Mutating a minibinder against an ester cyclase from Natrialbaceae

Target ester cyclase: MSEATTQDAERLLERYDELWSGDHSKLDVVAESISFYSPLDEVHGRDALEEFLHEQESAFPDGTVETDAALVGDEMIMHEFTWTGTHEAAFDGVEPTGRTVEVAGMATLTVNDGRIVEDRTYFDSEALLAQLGATE

Starting binder: SKDKIKEILDKAIELLERAIKENPDSEKLKDLLKGLKDLRDDDPDSPKTIKDIIKYLAKVIGTVIAIFSKDPGSKEERIIILAGLALLIRKAQ

In silico complex, binder last:
Amino acid sequence: MSEATTQDAERLLERYDELWSGDHSKLDVVAESISFYSPLDEVHGRDALEEFLHEQESAFPDGTVETDAALVGDEMIMHEFTWTGTHEAAFDGVEPTGRTVEVAGMATLTVNDGRIVEDRTYFDSEALLAQLGATE
Amino acid sequence: SKDKIKEILDKAIELLERAIKENPDSEKLKDLLKGLKDLRDDDPDSPKTIKDIIKYLAKVIGTVIAIFSKDPGSKEERIIILAGLALLIRKAQ
Repeated sequence: MSEATTQDAERLLERYDELWSGDHSKLDVVAESISFYSPLDEVHGRDALEEFLHEQESAFPDGTVETDAALVGDEMIMHEFTWTGTHEAAFDGVEPTGRTVEVAGMATLTVNDGRIVEDRTYFDSEALLAQLGATE
Repeated sequence: SKDKIKEILDKAIELLERAIKENPDSEKLKDLLKGLKDLRDDDPDSPKTIKDIIKYLAKVIGTVIAIFSKDPGSKEERIIILAGLALLIRKAQ
């Protein structure tokens, strides 16, 4: 991976983190064909992803993502992140709790033509639900 | 495909042992290691699915990130461990 190509990937990742922190002006970092997978959700298409982001932002208006470390490969970025947010509206069937939660996770991002075409996100969904007080 | 699942779990165990070497006092990492070994050695009559294994590996990823955020150790080793775990999840799917 050339140094210029690594810098392009780091810039793409920075814009992607901004998108997930509520800046929809960065929506063009994903392809129209984007597929997003997480332990709780599966979303296909740029329009569907933006709708999903609006719903998540309604539930966690202060939601922010920070990348803690990244590994850049051929047409792939792997990054570990910390997401934080305060639960203010229903999301994934959980009524608002008013609690601030922190999710440590990682994602593998497949990149094509300078845009993200696939995001596979991994985190401990049981730990998230426990922080929200939703687990039995 | 039980040989493939066992191979995935063997490699996940190896990666988690590397994480424990970087943070040897973590009871959470040791508990996760025990859980991986239990999954690998599970009775054939157990109702464990690929989905259960993927969910457990995602839990390992999140826990490693959380622990290393508080006691960072080597960033390079952390990324190698996490990238390896993520690739194993993809292989399981």

All structures and binding changes described here come from computation, and none was observed in an experiment.

The first design makes Ile89Phe in helix 4 of the binder. The starting binder has no reliable placement on the target, so Ile89 has no known partners. Computed binding goes down. The aromatic variant cannot be placed either, leaving no contacts to explain the drop. The parent sequence, meaning the best so far, is still the starting one.

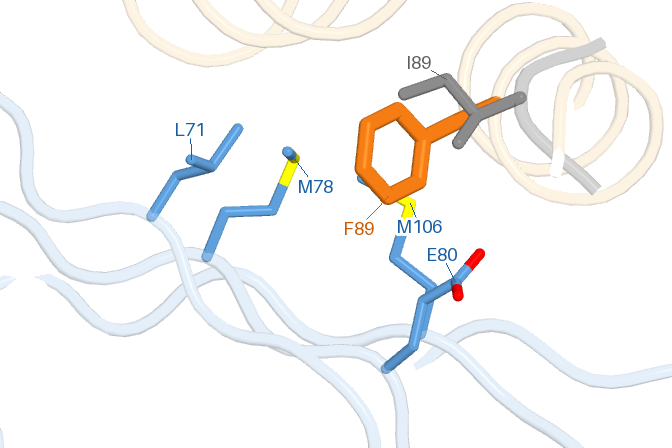
Ile89Phe near target Leu71, Met78, Glu80 and Met106, with the old binder laid onto the new pose (old side chain gray, new one orange, target residues blue). Dashes in these pictures mark polar contacts in a single prediction; the text goes by what most predictions agree on, which may be fewer bonds.

Ile65Val removes one carbon from a helix 3 residue, again with no known partners. Predicted binding is improved, and this becomes the parent sequence. The binder now has a defined position, with Val65 against the target's Glu80, Ala104 and Gly105. Alanine and glycine offer a nearly flat patch of strand, which a shorter side chain probably lets the helix approach more closely.

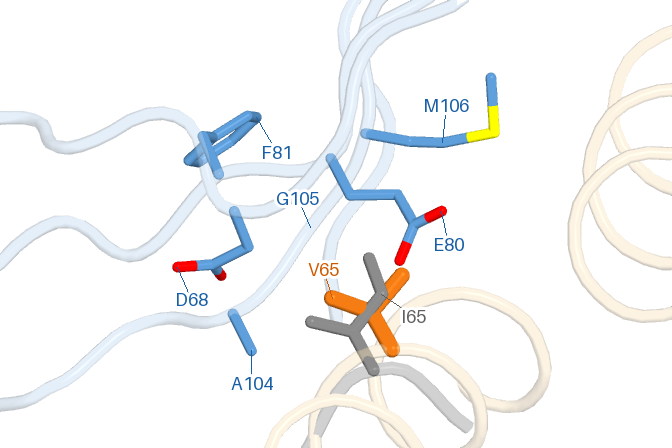
Ile65Val with target Glu80, Ala104, Gly105 and Met106.

Val65Trp puts the largest side chain at that same spot, over target Glu80, Ala104 and Gly105. Computed binding goes down sharply, and the binder loses its defined position. With both isoleucine and tryptophan faring worse than valine, space here appears tight.

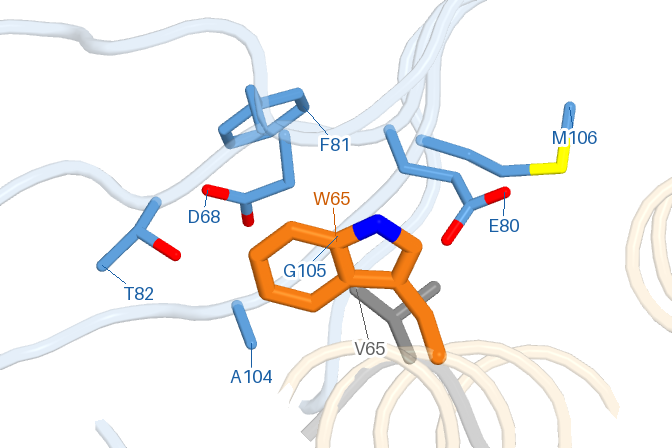
Val65Trp laid onto the earlier pose, near target Glu80, Ala104 and Gly105.

Ile79Tyr changes a helix 4 residue that rests on the target's Leu71 and Met78. Predicted binding is reduced. The tyrosine keeps both partners, adds target Ala70 and hydrogen bonds to its backbone, so the contacts alone do not explain the loss. A bulky ring with a polar tip may simply suit this greasy patch less well.

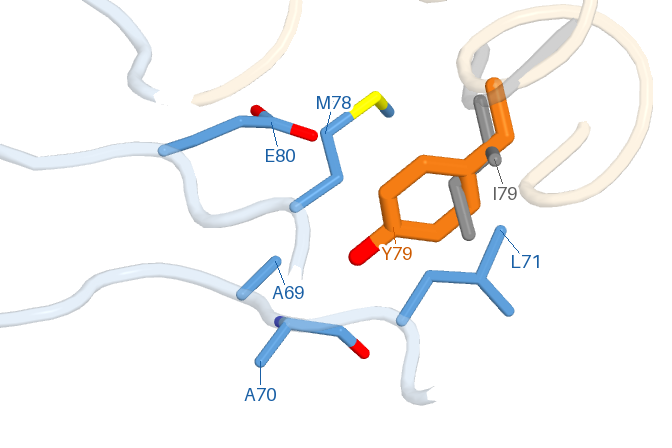
Ile79Tyr with target Ala70, Leu71 and Met78.

Ala66Arg/Arg78Gln alters two binder helices at once. Ala66 in helix 3 grazes target Ala104, while Arg78 in helix 4 forms a salt bridge with target Glu80. The result is a large fall in computed binding, with no trustworthy arrangement of the complex. Losing the charge pair could be responsible, as could crowding a long arginine against the flat patch, and this design cannot separate the two.

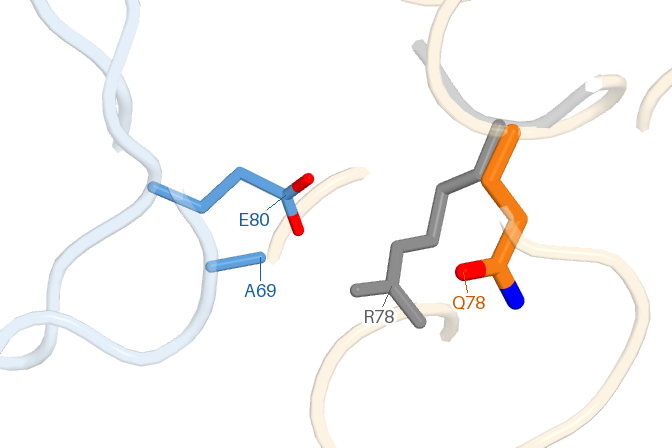
Arg78Gln laid onto the earlier pose, near target Ala69 and Glu80.

Ala86Ser adds a hydroxyl to a helix 4 residue lying against the target's Met106 and Tyr122. Predicted binding is essentially unchanged, and the parent sequence keeps alanine. Serine touches the same two residues, so it seems small enough to fit while its hydroxyl brings no evident benefit.

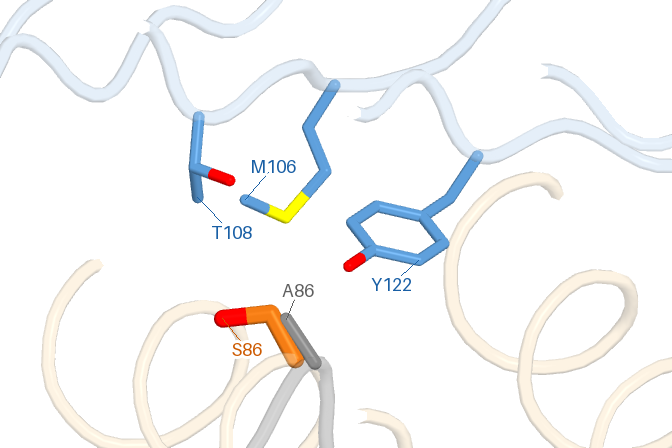
Ala86Ser with target Met106, Thr108 and Tyr122.

In helix 3, Lys55Arg replaces a lysine that leans on target Glu126 and forms a salt bridge with it. Computed binding stays about level, so lysine remains. Arginine preserves the salt bridge without the close packing, suggesting that either positive side chain serves here.

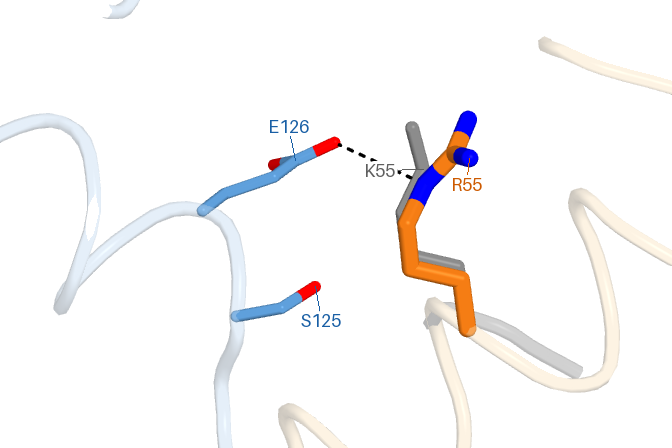
Lys55Arg with target Ser125 and Glu126.

Leu82Tyr concerns a helix 4 leucine in contact with the target's Glu80 and Met106. Computed binding goes up, and the mutation joins Val65 in the parent sequence. Tyr82 both lies against Glu80 and hydrogen bonds to it, offering that acid a polar partner as leucine cannot. The binder also shifts: its Ala58 meets target Tyr122, while its Lys55, Lys59 and Val65 lose their packing with target Glu126, Asp124 and Glu80, respectively. The gain may therefore reflect the new seating as well as the hydrogen bond.

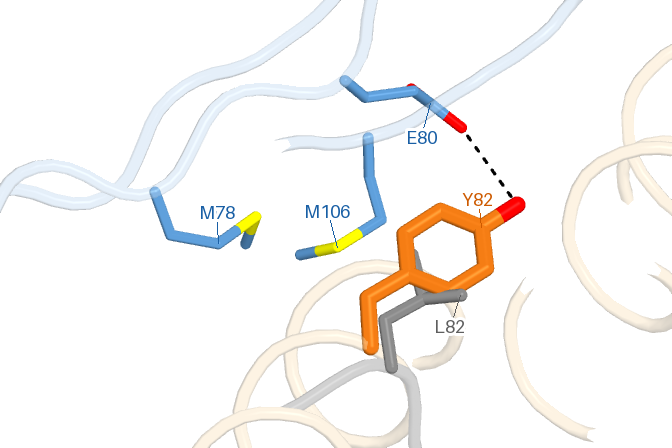
Leu82Tyr with target Met78, Glu80 and Met106.

Ala86Phe enlarges the binder's Ala86, which in this shifted arrangement only brushes target Met106 and Thr108. Predicted binding is reduced. The ring does reach target Met78, Thr108 and Tyr122, but touching more residues need not mean fitting better. Its bulk may keep helix 4 from settling against the strands.

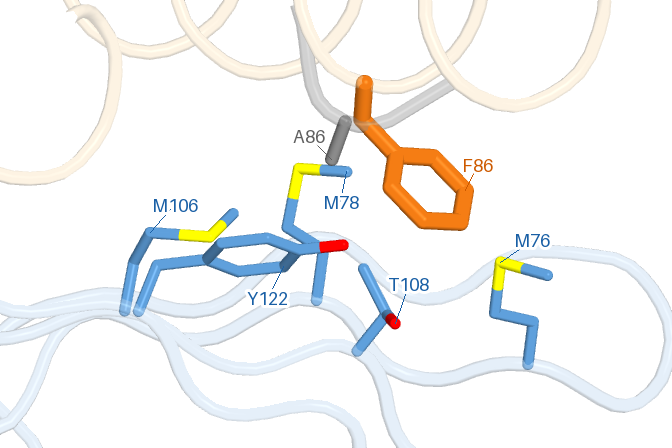
Ala86Phe with target Met78, Met106, Thr108 and Tyr122.

Near the end of helix 4, Arg90Pro replaces an arginine that lies along target Met76 and hydrogen bonds to target Thr110. Down goes the computed binding. Proline loses both interactions and makes only glancing contact with target Arg120. The binder moves, bringing its Lys59 to target Asp124 and Glu126 and its Val65 back to target Glu80, but these evidently do not compensate. Proline also lacks the backbone NH that a helix uses, which may add to the cost.

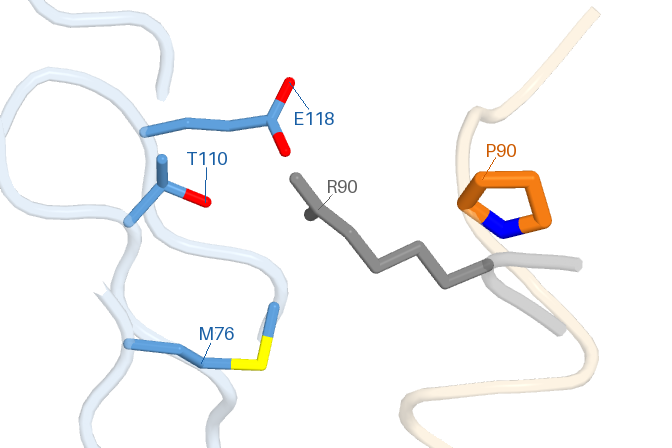
Arg90Pro with target Met76, Thr110 and Glu118.

Ala86Ile puts a branched hydrophobic side chain where the binder's alanine lightly meets target Met106 and Thr108. Predicted binding is greatly reduced, and no dependable placement remains. Since serine is tolerated and phenylalanine is not, size is the likely problem. Isoleucine may do worst because it branches right beside the backbone, where it cannot easily turn away.

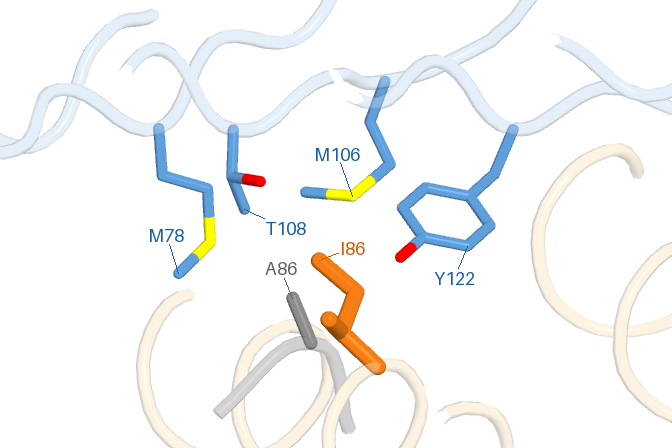
Ala86Ile near target Met78, Met106, Thr108 and Tyr122.

Arg78Glu reverses the charge of the binder residue that pairs with target Glu80. Computed binding drops steeply, and the position of the binder becomes uncertain. A salt bridge has presumably given way to repulsion between two acids. This single mutation shows that the position matters, and makes Arg78Gln a plausible contributor to the earlier double mutant's loss.

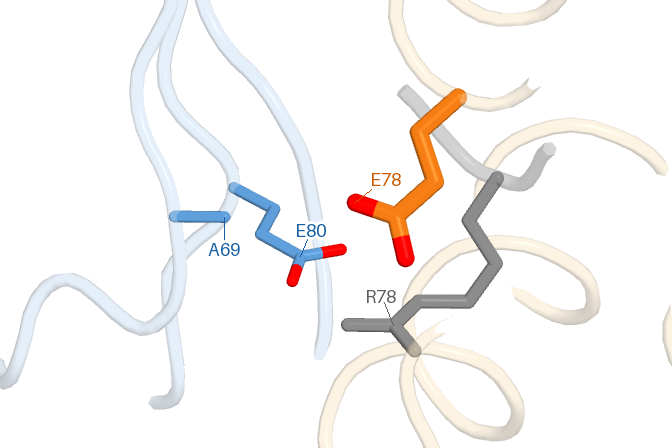
Arg78Glu near target Ala69 and Glu80.

Ser69Gly strips the side chain from a helix 3 residue that just skims target Ala104. Predicted binding is much reduced, with no convincing complex. So faint a contact hardly accounts for this. Glycine makes a backbone more flexible, so it may loosen the helix that presents Val65.

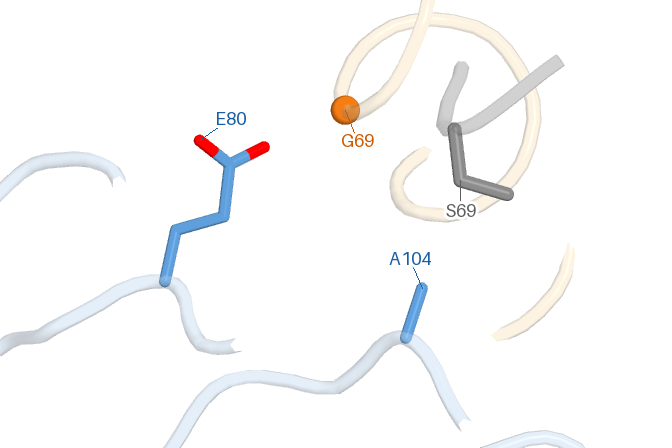
Ser69Gly laid onto the earlier pose, near target Glu80 and Ala104.

Lys28Arg/Asp45Glu makes two mutations that preserve charge. The binder's Lys28, in helix 2, has only a fleeting contact with target Asp124, and its Asp45 sits in a loop with no lasting target partner. Predicted binding is improved, and both enter the parent sequence. Arg28 forms a salt bridge with Asp124, perhaps helped by its greater reach and broad charged tip, while Glu45 still makes no consistent contact. The salt bridge is the more visible explanation, but neither mutation is tested alone.

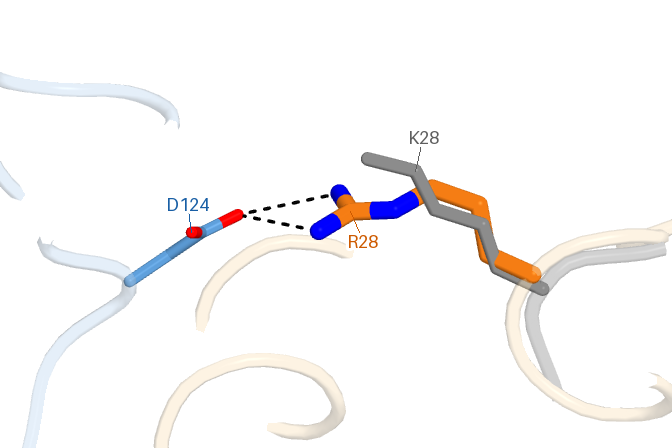
Lys28Arg with target Asp124.

Tyr82Arg exchanges the binder tyrosine that lies against target Glu80 and hydrogen bonds to it for a positive residue. Computed binding goes down by a wide margin, and the binder can no longer be placed reliably. An opposite charge near Glu80 is evidently not enough. Leucine and tyrosine both offer substantial nonpolar surface, whereas arginine may force a charge in beside the target's methionines and close to the binder's own Arg78.

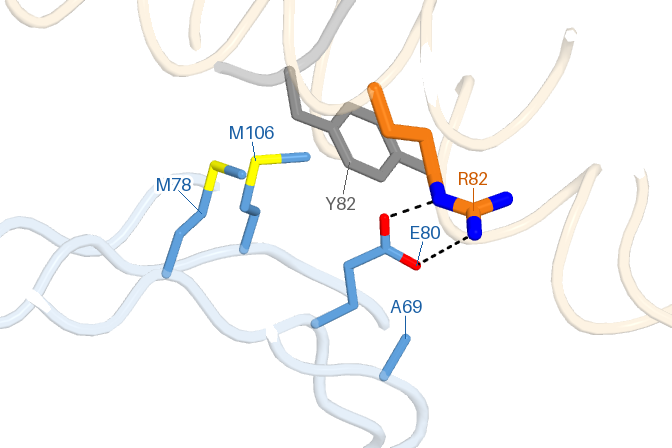
Tyr82Arg near target Met78, Glu80 and Met106.

Ile79Leu moves the branch point of a helix 4 side chain whose partner in the current parent sequence is target Leu71. Computed binding goes up, and the leucine is carried forward. It touches target Ala69 and Met78 as well as Leu71, and the binder's Arg78 now nestles against target Glu80. Leucine probably matches this hydrophobic patch better than isoleucine without the bulk of tyrosine, and it is also generally more comfortable in a helix.

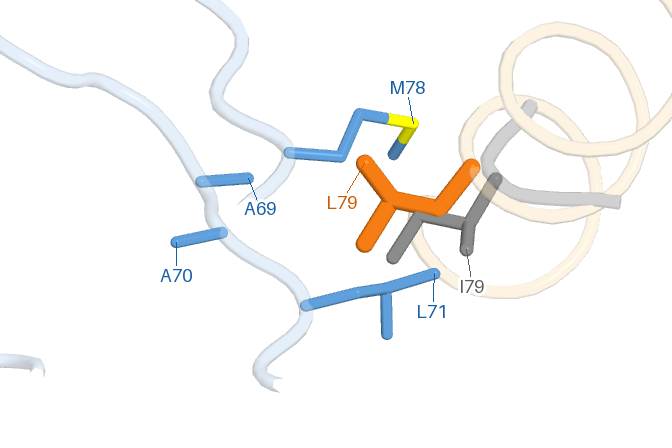
Ile79Leu with target Ala69, Leu71 and Met78.

Thr63Val swaps a hydroxyl for a methyl on a helix 3 residue with no persistent target contact. There is no real change in predicted binding, so threonine stays. Valine grazes target Asp124, and the binder's Lys59 gains a salt bridge with target Glu126, but these seem too peripheral to matter much.

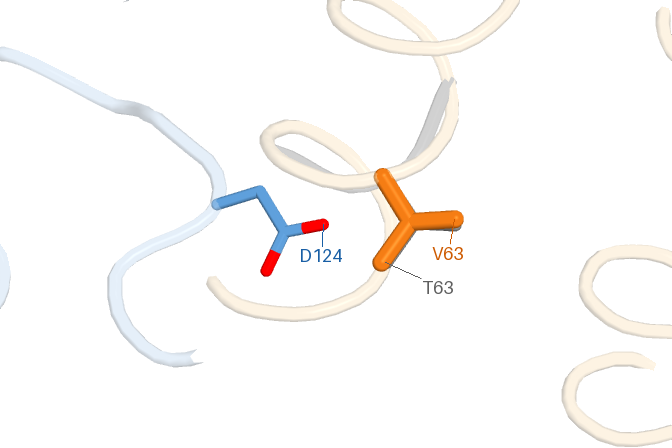
Thr63Val with target Asp124.

The best design overall is Lys28Arg/Asp45Glu/Ile65Val/Ile79Leu/Leu82Tyr. Its predicted binding is far better than that of the starting binder, and its interface is modelled with confidence.

Final binder: SKDKIKEILDKAIELLERAIKENPDSERLKDLLKGLKDLRDDDPESPKTIKDIIKYLAKVIGTVVAIFSKDPGSKEERLIIYAGLALLIRKAQ

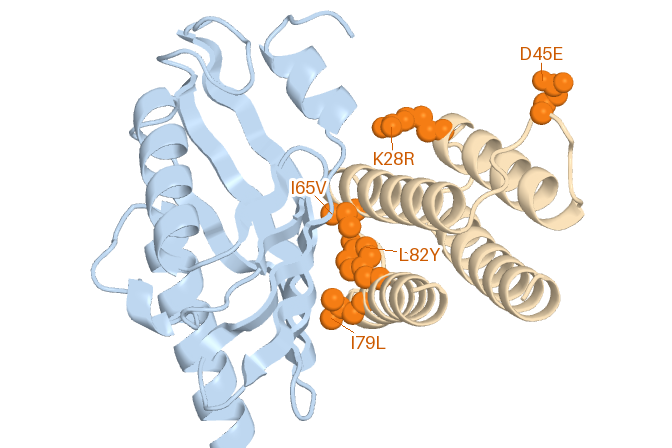
The final complex, with the target pale blue, the binder pale orange and the side chains that differ from the start as orange spheres.

The predictions favor a binder that lays two helices closely across the target's largely hydrophobic strands. On helix 3, that means a compact valine at 65 over target Ala104, Gly105 and Met106, with Ala58 and Ile61 covering target Tyr122. On helix 4, it means leucine at 79 against target Ala69, Leu71 and Met78, and a small residue, alanine or serine, at 86. The binder's Lys75, Ala83 and Ile89 extend this surface to target Ala69, Met78 and Tyr122, respectively.

The favored polar contacts center on target Glu80, which takes a salt bridge from arginine at binder position 78 and a hydrogen bond from tyrosine at 82. Arginine at 90 lies along target Met76, hydrogen bonds to Thr110 and pairs with Glu118. Arginine at 28 pairs with target Asp124, though its benefit is computed only together with Glu45.

The predictions weigh against extra bulk at binder positions 65 and 86, tyrosine at 79, a negative charge at 78, arginine at 82, glycine at 69 and proline at 90, while the conservative mutations at 55 and 63 make little difference. For this target, they favor side chains that fit the available space over larger ones that merely touch more of it.